Fitting a helical minibinder to a DUF2190 family protein

The site on this bacterial DUF2190 family protein posed a mixed chemical problem. Its strands exposed methionine, valine, isoleucine and tryptophan, which invite a nonpolar cover, while the neighboring loops combined aromatic rings with acidic side chains and backbone groups available for hydrogen bonding. A small helical binder had to suit both surfaces at once. All structures here were computed, and every effect on binding is a prediction drawn from them rather than a measurement.

Target sequence: MMASQFVVDNQGVGMYPTLSMKVDTSADRDFSQTDLDANLTAGVVSDSNEAGMGAAGDKLFGKVVAVSAETDANGIPLTCTVQAGGVARFKYNTAAAPDLNQMVEVDGAGKVRVASAVDAFAPGGHKMRGVVIARDTTNETVDVWLG

Starting binder: SEERREFREKAKEAIKELRAEGEIRSPKDLFFYLLQLVQEAEGNEEKFRAIGDIPEDILDEEQAEALRAFRELQGQGLKSQEFFRRIVEILENQ

The starting binder laid its second helix across target M103, V131 and W145. Its first helix met target F121 and H126, and its fifth ran past target L100, I133 and W145. Each round made two edits to the best design so far, so neither edit could be judged alone.

Round 1 changed L to M at position 35 and E to S at position 40, and the prediction read as a probable gain in affinity. Both sat in the second helix. Binder M35 kept leucine's contact with target V131 and also reached N101. Binder E40 had held its negative charge near target D119, whereas serine kept the hydrogen bond to the A120 backbone without that repulsion. This relief may have outweighed the loss of some packing and of a salt bridge between binder K79 and target D99. Both edits were carried forward.

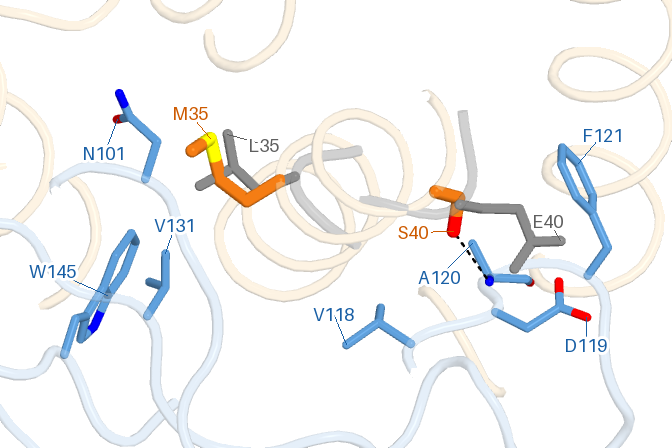
E to S at position 40 and L to M at position 35 near target N101, D119, A120 and V131, with old side chains gray, new ones orange and target residues blue. Throughout, dashed lines are the polar contacts of just the one model drawn; the discussion ignores those that don't recur across predictions.

Round 2, with F to L at position 7 and V to I at position 88, behaved in the model like the best design so far. In the first helix, leucine still lay against target F121. In the fifth, isoleucine retained target W145 but lost I133. These swaps preserved nonpolar character, and neither was kept.

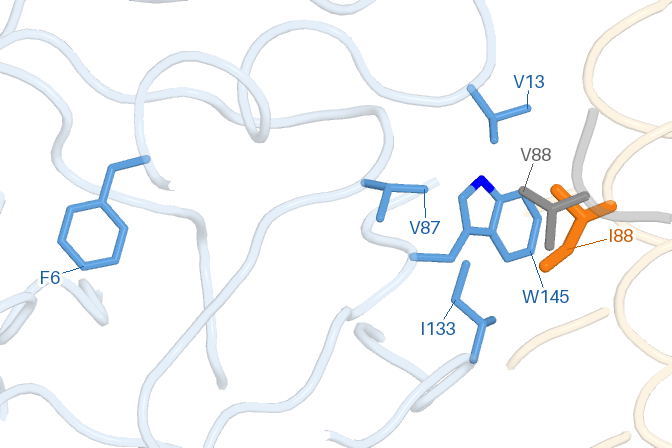
V to I at position 88, beside target I133 and W145.

Round 3 changed F to Y at position 7 and F to M at position 32, giving a stronger predicted binder than the best design so far. Tyrosine maintained the contact with target F121. In the second helix, binder F32 had touched a broad patch including target M103, V131, W145 and G147, while methionine touched only V131 and W145. The more flexible side chain may have let its neighbors settle, since binder Q36 gained a hydrogen bond to the target M128 backbone. Both edits stayed.

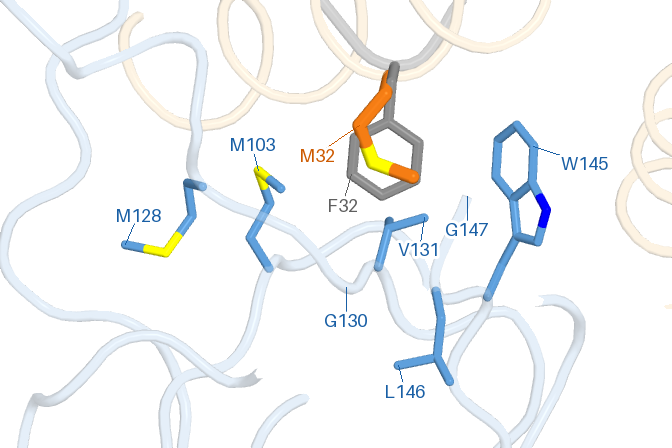
F to M at position 32, among target M103, V131, W145 and G147.

For round 4, E to T at position 23 and Q to E at position 81, the predicted effect on binding was null. Threonine, in a binder loop, gave up glutamate's hydrogen bond and packing with target H126. Binder E81, in the fifth helix, stayed against target L100 and A134 and bonded to the R135 backbone. Loss and gain may have canceled, or both may have mattered little. The edits were set aside.

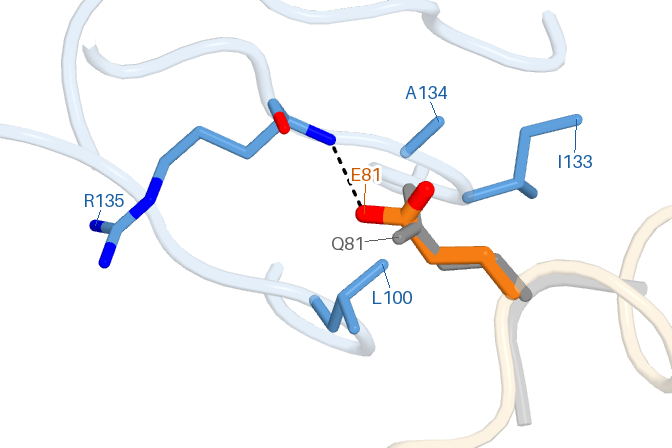
Q to E at position 81, near target L100, A134 and R135.

The main point about round 5, A to N at position 11 and E to R at position 23, was that it greatly weakened the modeled interaction. Binder A11 had only grazed target F121, and neither new residue found a lasting partner. The binder shifted, and its L18, Y33 and Q36 lost contacts with target H126. Because round 4 had tolerated losing E23, the incoming side chains were the likelier cause. Both were discarded.

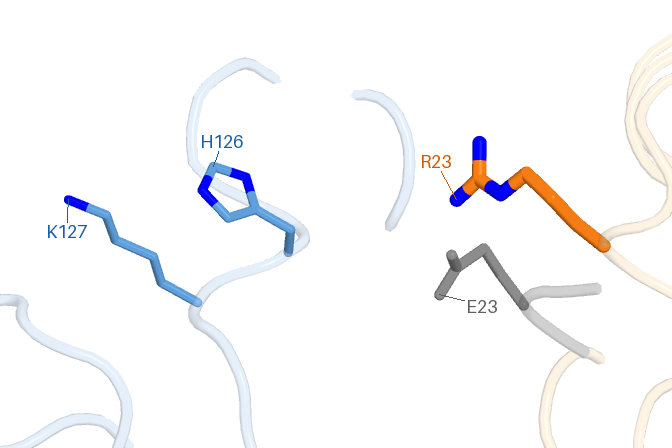
E to R at position 23, with target H126 and K127.

Round 6 changed F to L at position 84 and L to Q at position 91, a variant expected to bind far more weakly. Both sat in the fifth helix. Binder F84 had covered target L100, N101, V131 and I133, but leucine reached only I133. Polar glutamine hardly touched target W145, where binder L91 had rested. Thinning the nonpolar cover in two places plausibly explained the result, and the edits were dropped.

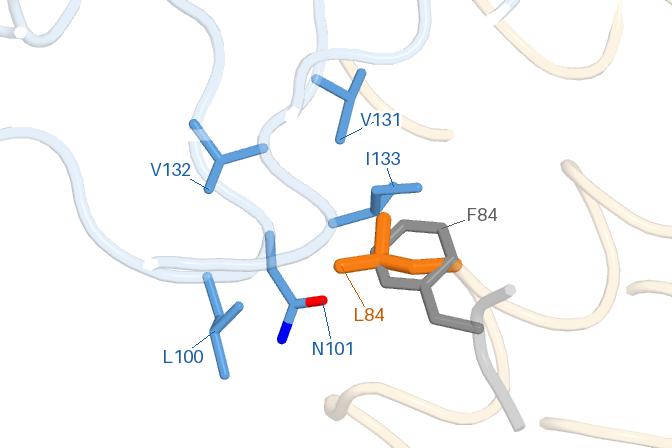
F to L at position 84, facing target L100, N101, V131 and I133.

The computed verdict on round 7, E to P at position 23 and Q to S at position 81, was probably no real difference. Proline lay against target H126 without glutamate's hydrogen bond, and serine still met target L100 and A134. Neither position seemed to need its original side chain in this pose. The best design so far stood.

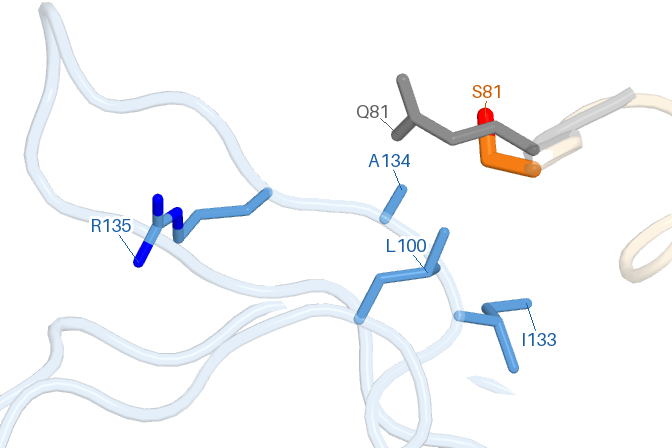
Q to S at position 81, next to target L100 and A134.

Round 8, with F to L at position 83 and F to I at position 84, behaved as an improved binder in the model. Position 83, also in the fifth helix, had no persistent target contact before or after. Binder I84 kept only target V131 from phenylalanine's patch. The binder moved, however, bringing its Q39 against target M128 and letting its Q81 bond to the target L100 backbone, while its E23 left target H126. The benefit may have come from this new seating. Both edits were retained.

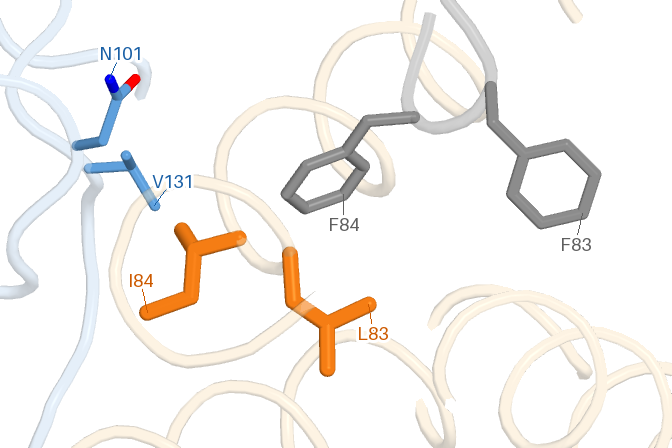
F to I at position 84 and F to L at position 83 near target N101 and V131, with the old binder superimposed on the new pose.

Round 9 changed A to P at position 11 and E to M at position 92, and was predicted to bind more strongly than the best design so far. Like the residues they replaced, proline in the first helix met target F121, and methionine in the fifth met target W145. Methionine offered that ring an uncharged, nonpolar partner, a plausible advantage over glutamate. Binder Q36 and S40 also gained hydrogen bonds to the backbone of target K127 and A120, respectively. The pair was carried forward.

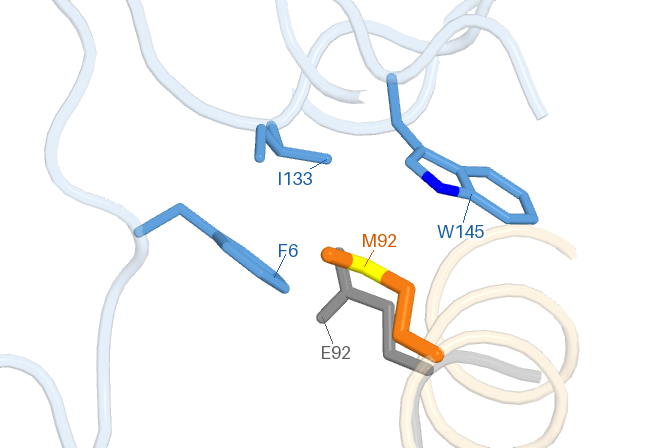
E to M at position 92, beside target F6, I133 and W145.

In round 10, K to L at position 28 and K to G at position 47 had a strongly unfavorable predicted effect. Leucine, in the second helix, still touched target W145 and G147 but could not reproduce lysine's hydrogen bond to G147. Glycine, in the third helix, gave up a salt bridge with target D119 and most contact with F121. The binder shifted and its Q39 lost several contacts, suggesting that one or both lysines had anchored the pose. Neither edit survived.

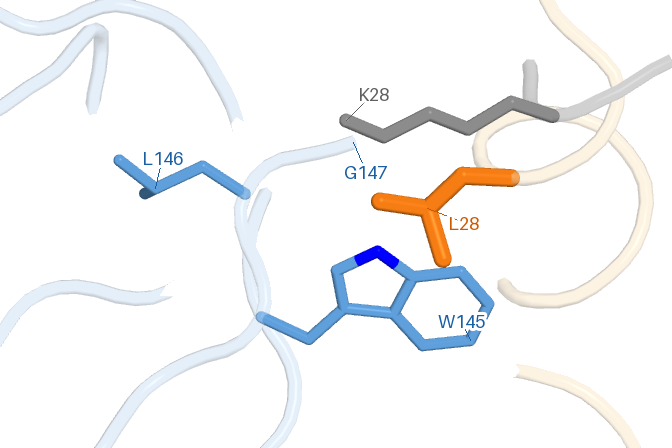
K to L at position 28 near target W145 and G147, with the old binder superimposed on the new pose.

What stood out about round 11, M to R at position 35 and L to K at position 91, was a sharp weakening of the predicted interaction. Binder M35 had rested on target M103 and V131, and binder L91 on target W145. The variant could not be placed reliably, so its contacts were unknown. Forcing charges against those nonpolar surfaces was a likely cause, and the edits were rejected.

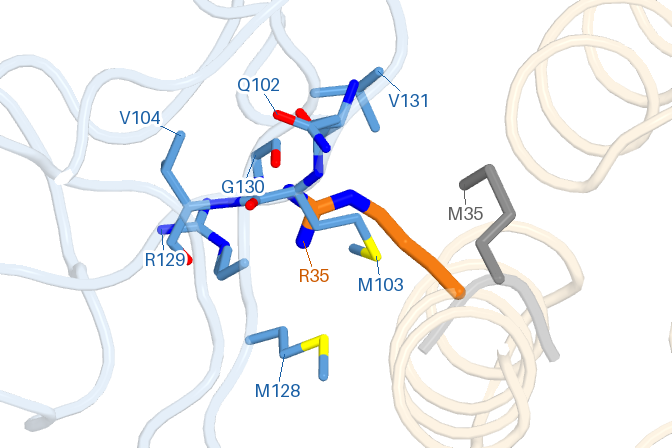
M to R at position 35 near target M103 and V131, with the variant superimposed on the earlier design's pose.

Round 12 changed S to H at position 40 and Q to N at position 81, and much weaker binding was expected. Histidine reached target A117 and moved its backbone hydrogen bond from target A120 to V118. The shorter asparagine lost glutamine's bond to target L100. Binder K28 and K47 also lost their hydrogen bond and salt bridge, perhaps because the bulkier ring disturbed the fit. Both edits were abandoned.

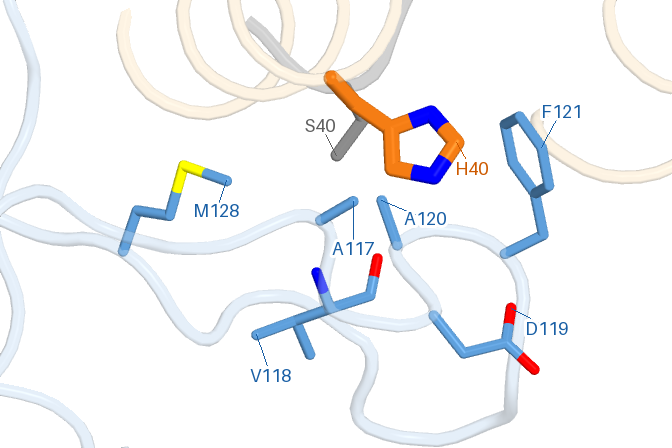
S to H at position 40, along target A117, V118, D119, A120 and F121.

The prediction for round 13, A to S at position 14 and I to G at position 84, pointed to a large loss in affinity. Serine, in the first helix, merely brushed target H126, where alanine had lacked a stable contact. Glycine removed isoleucine's packing on target N101 and V131, and binder M35 lost V131 too. An unfilled space and a less stable helix were plausible causes. The edits were not kept.

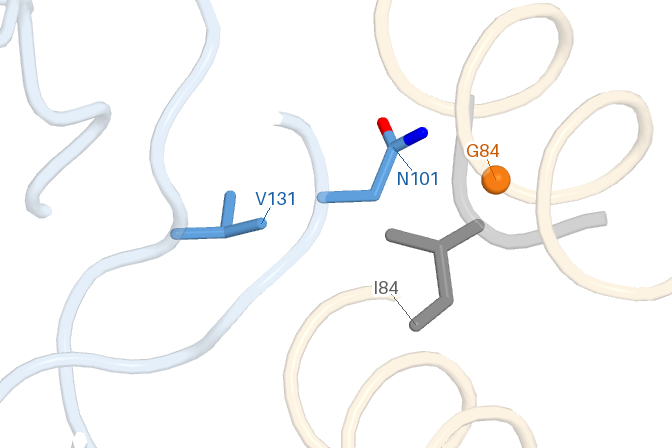
I to G at position 84, opposite target N101 and V131.

Round 14, with Y to H at position 7 and A to V at position 14, behaved in the model as an equivalent binder. Histidine preserved the contact with target F121, while valine only skimmed that loop. Position 7 thus appeared to accept several sizeable side chains. The best design so far was unchanged.

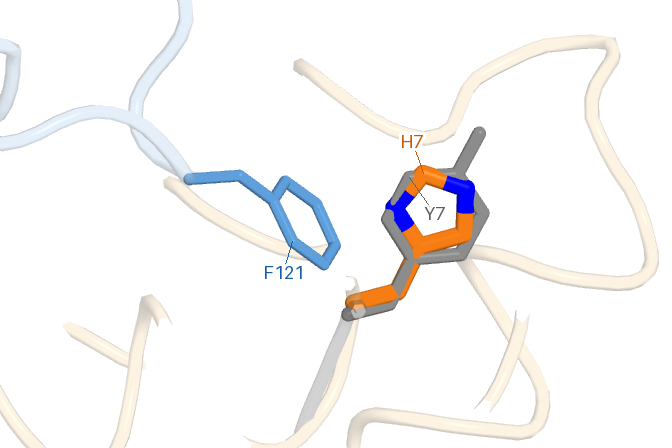
Y to H at position 7, beside target F121.

Round 15 changed Q to V at position 36 and V to Y at position 88, giving a far weaker predicted binder than the best design so far. Binder Q36 had touched target M103, H126 and M128 and bonded to the K127 and M128 backbone. Valine, unable to form those bonds, met only target A120. Tyrosine kept target W145 but lost V131, and the binder shifted. Lost bonds, excess bulk or both could have been responsible, and the edits were discarded.

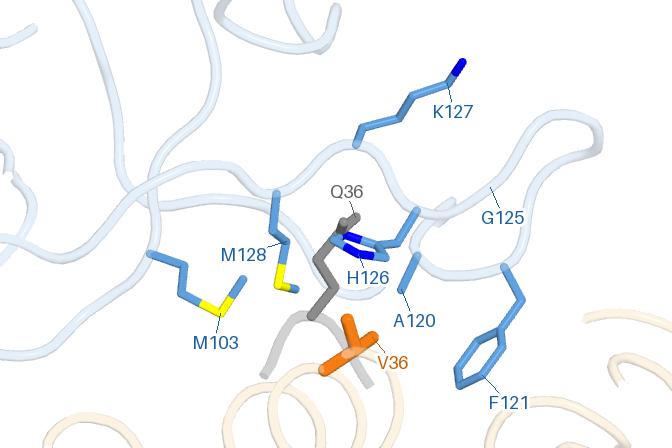
Q to V at position 36, among target M103, A120, H126, K127 and M128.

The best design overall came from round 9 and combined the edits of rounds 1, 3, 8 and 9. It was predicted to bind far better than the starting binder, with a confidently modeled interface.

Final binder: SEERREYREKPKEAIKELRAEGEIRSPKDLFMYLMQLVQSAEGNEEKFRAIGDIPEDILDEEQAEALRAFRELQGQGLKSQELIRRIVEILMNQ

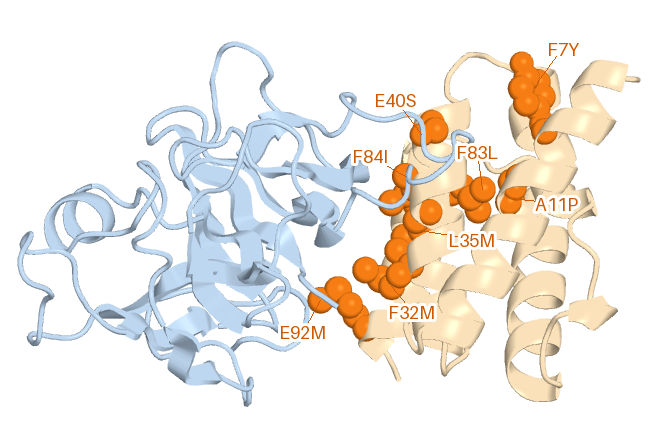
The whole final complex, with the target pale blue, the binder pale orange and side chains that differ from the start shown as orange spheres.

For this target, the predictions favored methionine or aliphatic side chains at binder positions 32, 35, 84, 88, 91 and 92, covering target M103, V131 and W145. Around target F121 they favored a sizeable residue at binder position 7, proline at 11 and a small hydrogen-bonding serine at 40. They also favored keeping binder Q36, Q39 and K28 for their bonds to the target backbone, and binder K47 opposite target D119. With the caution that all edits came in pairs, they argued against an acid or a bulky ring at position 40, charge at 35, polar or charged residues at 91, glycine at 84 and tyrosine at 88.